The site on this short-chain dehydrogenase from Bacilli asked a nanobody to handle several kinds of chemistry at once. A helix presented neighboring aspartates and small polar side chains, a loop offered a tyrosine and a cysteine, and the two ends of the chain mixed nonpolar groups with exposed backbone and another acid. All structures and effects described here came from computational prediction, and real binding may differ.

The target sequence: MMACVHDFGIIDDFTSQKNYEDYTPEKYHCISVDDDIISSLNQNLSIMKTYFHTVKNQKYGLAYCGITIIPPESLAIFYETVTSSKFFRKSDELNELASKIVQAAAEQKYMIHYGV

The starting nanobody: DVQLVESGGGLVNPGGSLRLSCAASGRVTSDFLFGWFRQAPGKEREFVVAIKGDGTTHDAVSLEGRFTISRDNAKNTVYLQINSLRPEDTAVYYCASFNRKVRRRGHGEEAFDYWGQGTLVTVSS

Predicted complex (target, then binder):
């Protein structure tokens, strides 16, 4: 079991009225990525529009200690950031994340991120 | 085990500055991540900033760079410099920590195993 990680999943039943507060990574079929790997992406993710907990709280990038909702319009930036990482070719975790991003984009779904 | 004690809180005027300290004792290593949280009256506790053993920091974007965390490994002490204080910064500030190599299930503040008792910062209105 990896220690300090971030979880990323897909929201199948997204609603703009929900405040996403519960830690339920199994519900969203989350995968985990090591905190140091995700931290290496943070500067490039700083231009990616996101929401913290609810679409009423627009932010940018990932909440380090909280919940991030990633809208479909941001998935292209997210994908490009992940696949341009120097760790991408040798990281099973980043390859799995890239696959999740493609799936969410193809289905035009929101993604959910759990910080550390 | 690990104990955290915050200090440095007080009453300040708007525009002022404060430096909070978090003294850590016990079996603290460079694998420990330290963070500051704050809880304003009537609000939920919120994350402020964190620092890793290698000096890497993460802050809440909404703080506009007014909060700077630093770490003195020789003294096992973490500092929070708060500049340009505003009335909305009034809160109890908590130091918290966990070992990045030993994860318990949880996220956000629930990932933090060790907490201080807090120090009160009041910014006059």
């Amino acid at each position: 079991m990896m220690a300090c990680v971030h979880d990323f999943g897909i929201i199948d039943d997204f609603t703009s009225q929900k405040n996403y507060e519960d830690y339920t990574p199994e519900k969203y079929h989350c995968i985990s990525v090591d905190d140091d790997i995700i931290s290496s992406l943070n500067q490039n993710l700083s231009i990616m529009k996101t929401y913290f907990h609810t679409v009423k709280n627009q932010k940018y990038g990932l909440a380090y200690c909280g919940i991030t909702i990633i809208p479909p319009e941001s998935l292209a930036i997210f994908y490009e950031t992940v696949t341009s990482s120097k760790f991408f070719r040798k990281s099973d975790e980043l390859n799995e994340l890239a696959s999740k991003i493609v799936q969410a984009a193809a289905e035009q779904k929101y993604m959910i991120h759990y910080g550390v | 085990d690990v104990q955290l004690v915050e200090s440095g809180g007080g009453l300040v005027n708007p525009g002022g500055s404060l430096r909070l300290s978090c003294a850590a004792s016990g079996r603290v290593t460079s694998d420990f991540l330290f963070g500051w949280f704050r809880q304003a009256p009537g609000k939920e506790r919120e994350f402020v900033v964190a620092i890793k053993g290698d000096g890497t920091t993460h802050d809440a974007v909404s703080l506009e760079g007014r909060f700077t965390i630093s770490r003195d490994n020789a003294k096992n002490t973490v500092y929070l410099q708060i500049n340009s204080l505003r009335p909305e910064d009034t809160a109890v500030y908590y130091c918290a920590s966990f070992n990045r190599k030993v994860r318990r299930r949880g996220h956000g503040e629930e990932a933090f195993d060790y907490w201080g008792q807090g120090t009160l910062v009041t910014v006059s209105s």

Numbering runs sequentially along each chain, without an antibody scheme. The binder met the target's helix (D35, D36, S39, N42) with K52, H58 and R100, and its Y64–C65 loop with L33, F37, F47 and A50. CDR3 reached the target's chain ends, around A3–V5 and Y114–V116. Every swap was made in the binder, and each variant was compared with the baseline, the best design up to that point.

The first variant was H58Y+R100Q. H58, in CDR2, had hydrogen-bonded to the target's S39 and N42 while resting against S39 and Y64. R100, in CDR3, had lain against target C4 and formed salt bridges with D35 and D36. The change seemed to hurt predicted binding badly, and no reliable pose emerged. Glutamine lacks arginine's charge and tyrosine puts its polar group farther out than histidine does, so either swap could have disturbed the helix contacts.

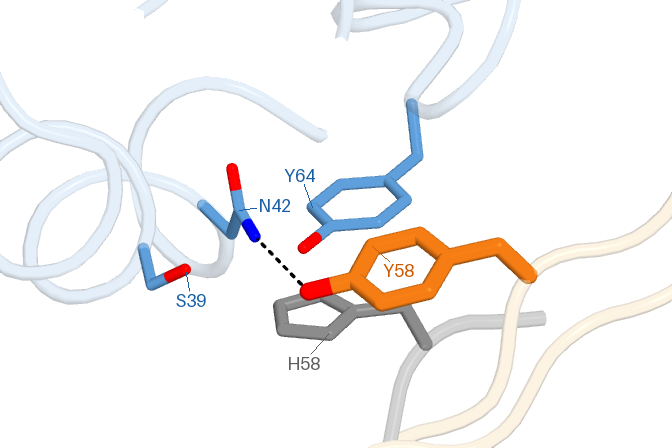
H58Y beside target S39, N42 and Y64, with the old side chain in gray, the new one in orange and target residues in blue. Dashes in these pictures mark polar contacts in a single prediction; a bond that most other predictions lack is treated as absent in the text.

L33R+K52L altered CDR1 and CDR2. L33 had sat against the target's Y64, while K52 had salt-bridged D35 and D36 and hydrogen-bonded to S39. Predicted affinity was far lower than the baseline's, and the binder could not be placed with confidence. The pair put a charge at a nonpolar contact and a hydrocarbon beside two acids, both plausible mismatches.

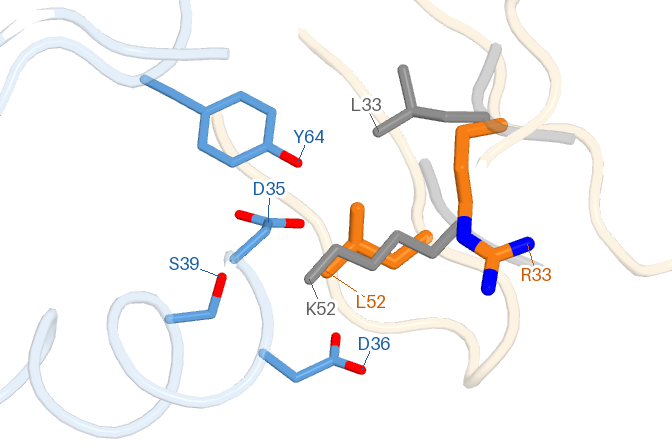
L33R+K52L laid onto the earlier design's pose, with target D35, D36, S39 and Y64.

K52F changed only the lysine that had engaged the target's D35, D36 and S39. With this swap, binding was likely to be much poorer, and again there was no trustworthy pose. Here the loss belonged to one position. A phenyl ring can neither balance a carboxylate's charge nor hydrogen-bond to serine, which suggested that the lysine's polar contacts helped anchor the complex.

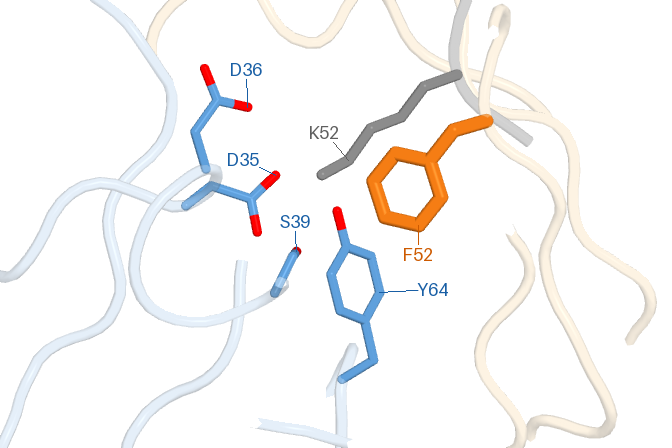
K52F with target D35, D36, S39 and Y64.

G106D+F112L altered two CDR3 residues at the margin: G106 had grazed the target's Y23, and F112 its C65. The modelled grip was greatly loosened, leaving no dependable arrangement of the two proteins. Such faint contacts did not explain the loss. The glycine or the aromatic ring may have supported the loop's own shape.

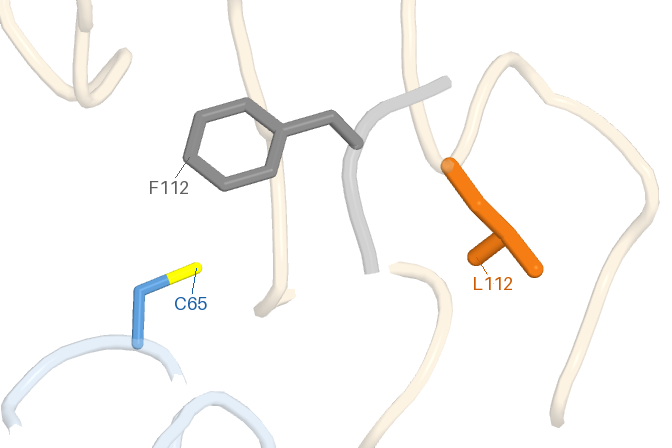
F112L laid onto the earlier design's pose, near target C65.

K52R+G108L replaced the lysine at the target's D35, D36 and S39, along with a CDR3 glycine whose backbone had hydrogen-bonded to that of target V116. Predicted affinity declined steeply, and the pose became uncertain. Keeping a positive charge at 52 was therefore not enough in this pair. Arginine's larger head may have fitted poorly, or leucine may have disturbed the backbone pairing.

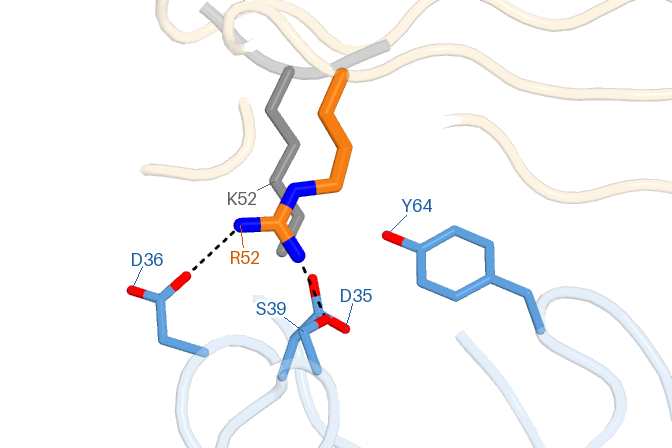
K52R with target D35, D36, S39 and Y64.

R100M changed the arginine that had touched the target's C4 and bridged to D35 and D36. This swap seemed to hurt predicted binding. M100 still leaned on C4, but the salt bridges were gone. Methionine resembles arginine's long nonpolar stem without its charged tip, so the comparison pointed to the charge as a real contributor.

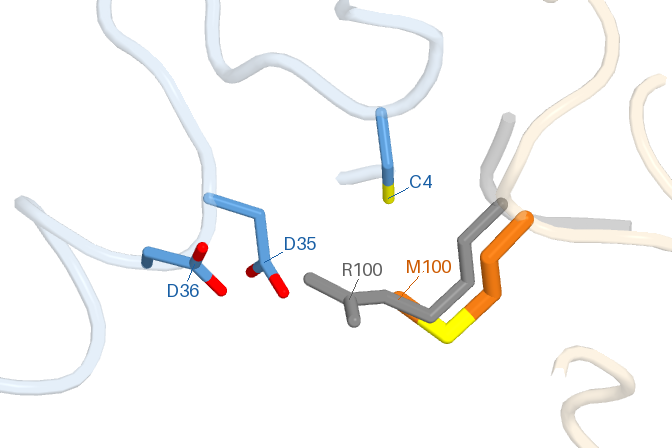
R100M with target C4, D35 and D36.

R100E reversed the charge of that same arginine, between target C4 and the D35–D36 pair. Predicted affinity was lower than the baseline's. E100 only brushed the target's A3 and C4, the binder's K52 lost its hydrogen bond to S39, and the binder's D54 ended up close to the like-charged target D36. As with methionine, the missing salt bridges were the likely cost, now with possible repulsion as well.

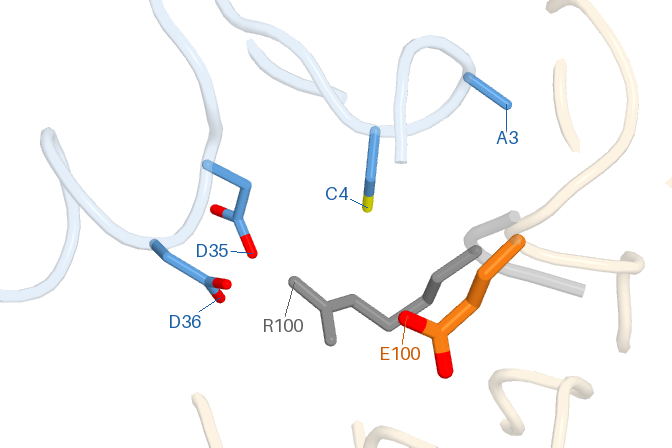
R100E with target A3, C4, D35 and D36.

F98V+G108Y changed two CDR3 residues. F98 had rested on the target's C4, and G108 had made the backbone hydrogen bond to V116. With both swaps, binding was likely to be poorer. The smaller V98 hardly reached C4, and Y108 lay against target C65 and G66 without the bond to V116. Binder V61 gained contact with the target's F52, but binder L33, H58 and H107 lost their packing against target Y64, S39 and I67, respectively. The interface seemed to have shifted, though neither swap could be singled out.

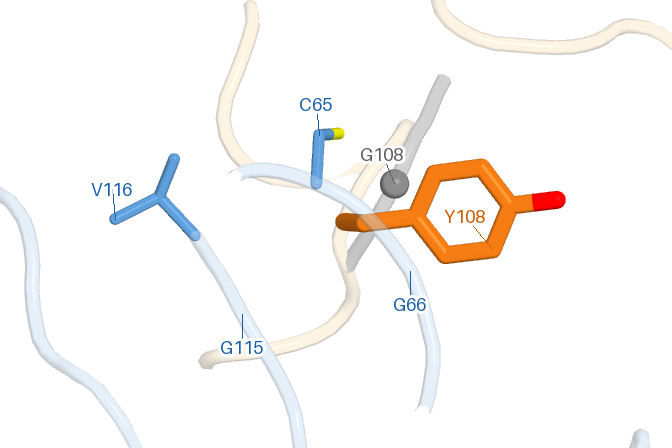
G108Y with target C65, G66, G115 and V116.

L33F+R103N enlarged the leucine against the target's Y64 and shortened a CDR3 arginine that had lain along target A3 and V5. The predicted grip was loosened severely, and no convincing pose remained. Phenylalanine may have crowded Y64, or asparagine may have been too short and polar to cover A3 and V5.

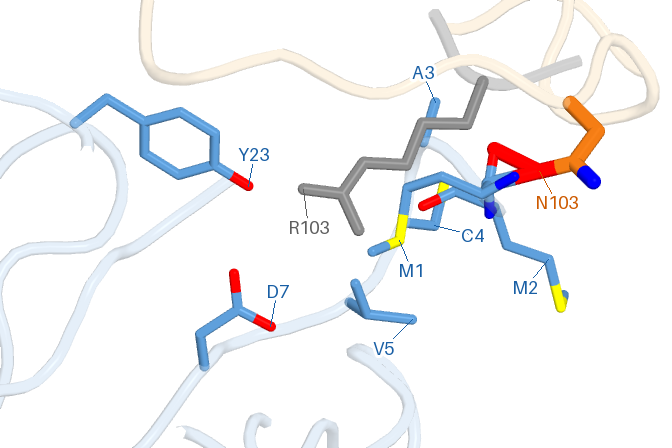
R103N with target M1, M2, A3, C4, V5, D7 and Y23.

H107R replaced a CDR3 histidine that had nestled against the target's Y23, I67 and Y114. For this variant, predicted affinity improved. R107 formed a salt bridge with target D7, hydrogen-bonded to Y23 and the backbone of G115, and lay against Y23 and V116. The binder's R104 also gained a hydrogen bond to the backbone of target A3. Arginine's reach, charge and multiple donors probably suited a spot where histidine had supplied only packing. H107R became the baseline.

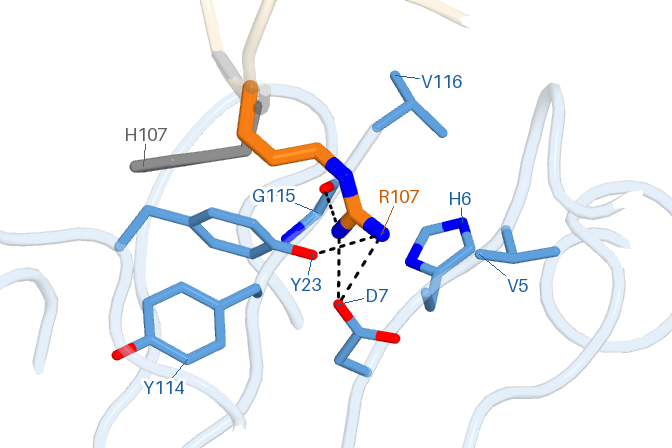
H107R with target V5, H6, D7, Y23, Y114, G115 and V116.

E109R reversed the charge of a CDR3 residue that had only skimmed the target's C65. The change seemed to do essentially nothing to predicted binding. R109 skimmed C65 just as lightly, and apparently neither charge had a target partner in this pose. The swap was not kept.

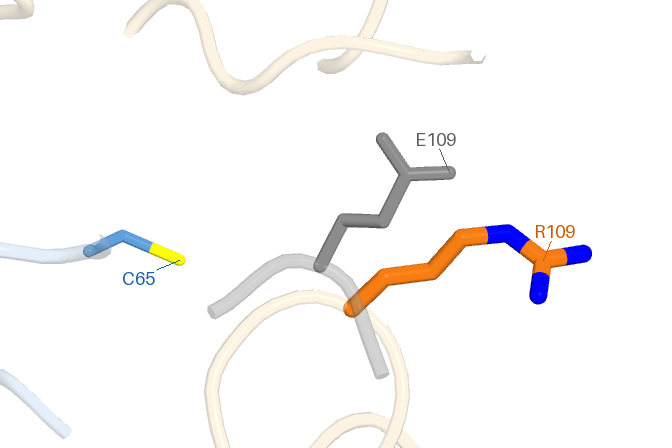
E109R near target C65.

F32Y+E109R combined that swap at the edge of target C65 with one in CDR1, where F32 had made no lasting target contact. Predicted affinity was similar to the baseline's. Y32 stayed out of the interface and R109 stayed peripheral, which probably explained the indifference. Binder R107 added a hydrogen bond to the backbone of target V5 without evident benefit, and the baseline stood.

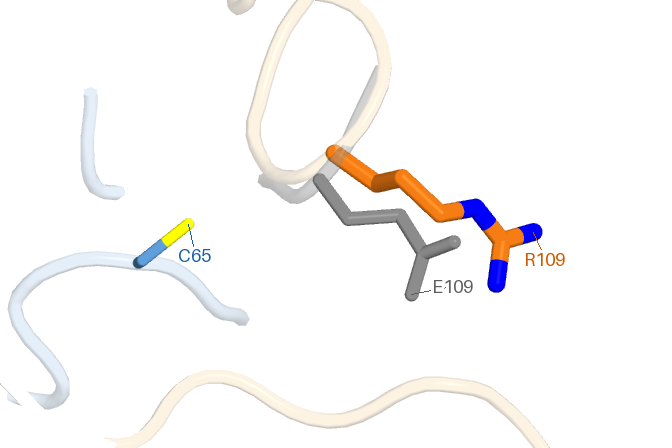
E109R, from the F32Y+E109R variant, near target C65.

E109R+A111G changed two lightly engaged CDR3 residues, E109 by the target's C65 and A111 by its V116. With this pair, binding was likely to be better. R109 still only grazed C65, and G111 had no steady contact, but their neighbors adjusted. Binder R107 both hydrogen-bonded to the backbone of target V5 and packed against that residue, while R104 traded its hydrogen bond to target A3 for packing there. Since E109R alone had been neutral, glycine probably made the difference, perhaps by letting the loop settle closer. A111G was never tried alone, however, so it may have needed R109. Both swaps joined H107R in the baseline.

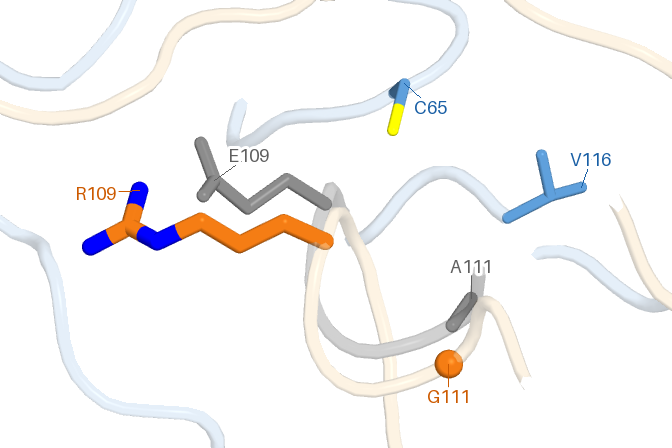
E109R+A111G with target C65 and V116.

E110F put an aromatic ring at a CDR3 position that had made no consistent target contact. The modelled grip was loosened. F110 settled against the target's C65 and G66, and binder F112 pressed on C65. Binder R109 formed a salt bridge with target E21, though binder E44 also came near that acid. Meanwhile K52 and H58 both lost their hydrogen bonds to target S39, and H58 its packing there. The new contacts seemed to draw the binder away from the helix, at a net cost.

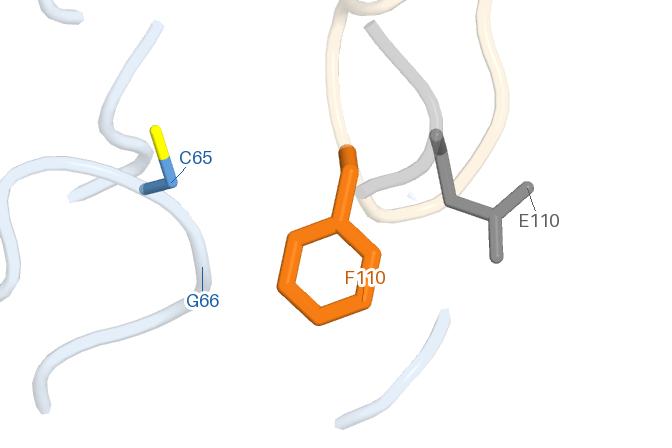
E110F with target C65 and G66, the old binder laid onto the new pose.

K52S+F112N shortened the lysine engaging the target's D35, D36 and S39 and made polar the phenylalanine at the fringe of C65. Predicted affinity declined sharply, with no credible pose. Serine is short and uncharged, so the result fitted the earlier losses at 52, although F112N may also have unsettled CDR3.

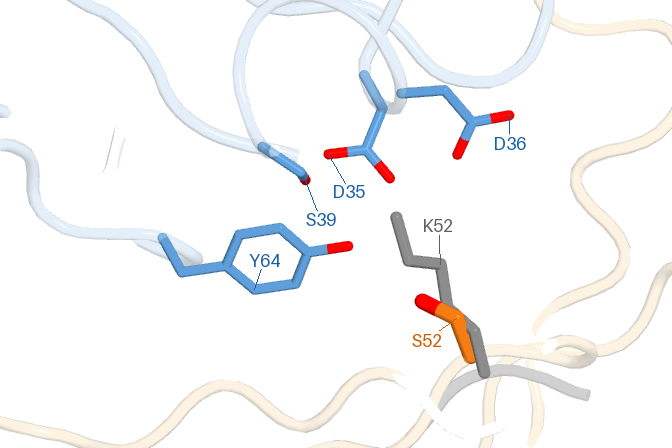
K52S laid onto the earlier design's pose, with target D35, D36, S39 and Y64.

F32Y+E110F changed two residues that had both lacked steady target contact. The pair seemed to hurt predicted binding. Y32 remained uninvolved, F110 again lay on target C65 and G66, and binder F112 and F98 gained packing against C65 and V116, respectively. K52 and H58 lost the same contacts with target S39 as under E110F alone, making that swap the likely cause.

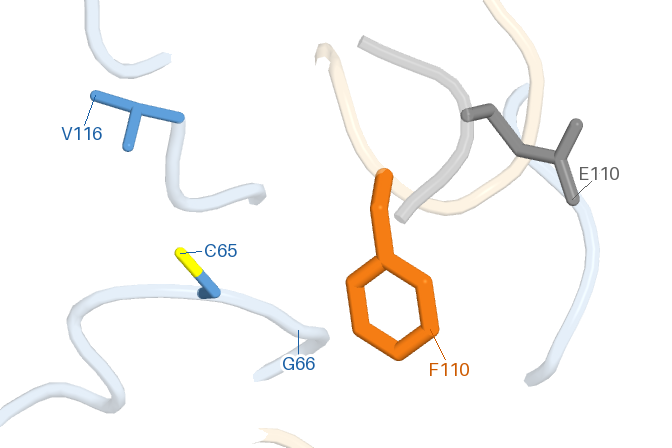
E110F with target C65, G66 and V116, the old binder laid onto the new pose.

V102D+R104H changed the stretch of CDR3 beside the target's N-terminus. V102 had brushed target A3, and R104 had lain against A3 and V116. Predicted affinity was far lower than the baseline's. D102 still brushed A3, while H104 made a backbone-to-backbone hydrogen bond with it in place of the arginine's packing. Binder R107 also lost its packing against target V5. Reduced nonpolar contact and a more negative loop near an acidic site may both have contributed.

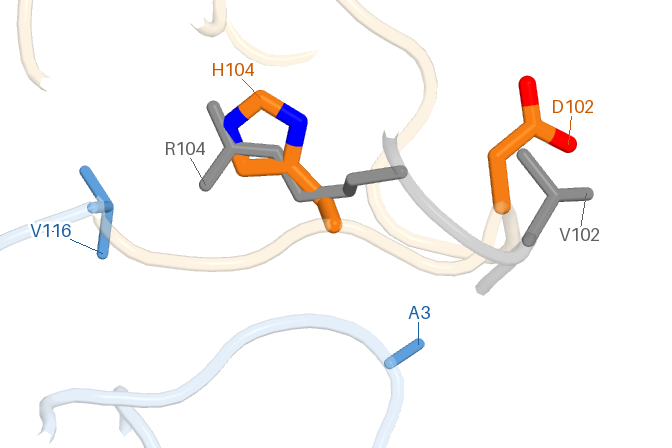
V102D+R104H with target A3 and V116.

The best design overall was H107R+E109R+A111G. It was predicted to bind far better than the start, with a moderately confident interface.

Its sequence: DVQLVESGGGLVNPGGSLRLSCAASGRVTSDFLFGWFRQAPGKEREFVVAIKGDGTTHDAVSLEGRFTISRDNAKNTVYLQINSLRPEDTAVYYCASFNRKVRRRGRGREGFDYWGQGTLVTVSS

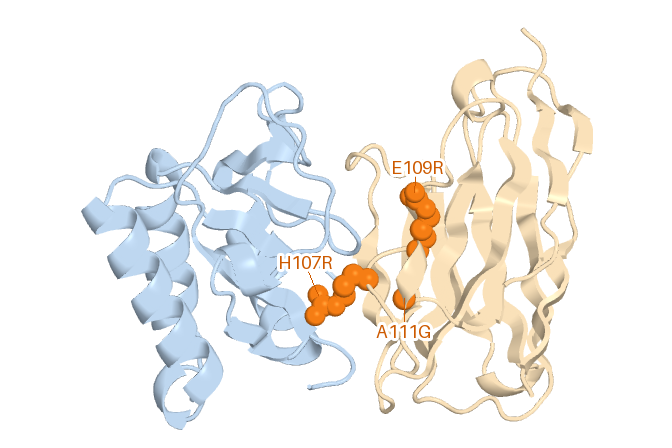
The final complex, with the target in pale blue, the binder in pale orange and side chains that differ from the start as orange spheres.

The predictions favored positive side chains facing the target's acids: K52 and R100 at D35 and D36, and R107 at D7, where arginine also tied together the target's chain ends. They favored keeping the hydrogen bonds from K52 and H58 to target S39, whose loss accompanied several setbacks. The nonpolar seat consisted of binder L33, F37, F47 and A50 around target Y64 and C65, F98 at C4, and the long side chain of R104 along A3 and V116, though none of these was tested alone. Glycine appeared to suit 108, with its backbone bond to V116, and also 111 when paired with R109. Position 109 accepted either charge, and 32 tolerated tyrosine. The predictions argued against removing the charge at 52 or 100 and against adding aromatic bulk toward target C65 and G66, where extra packing came at the expense of contact with the helix.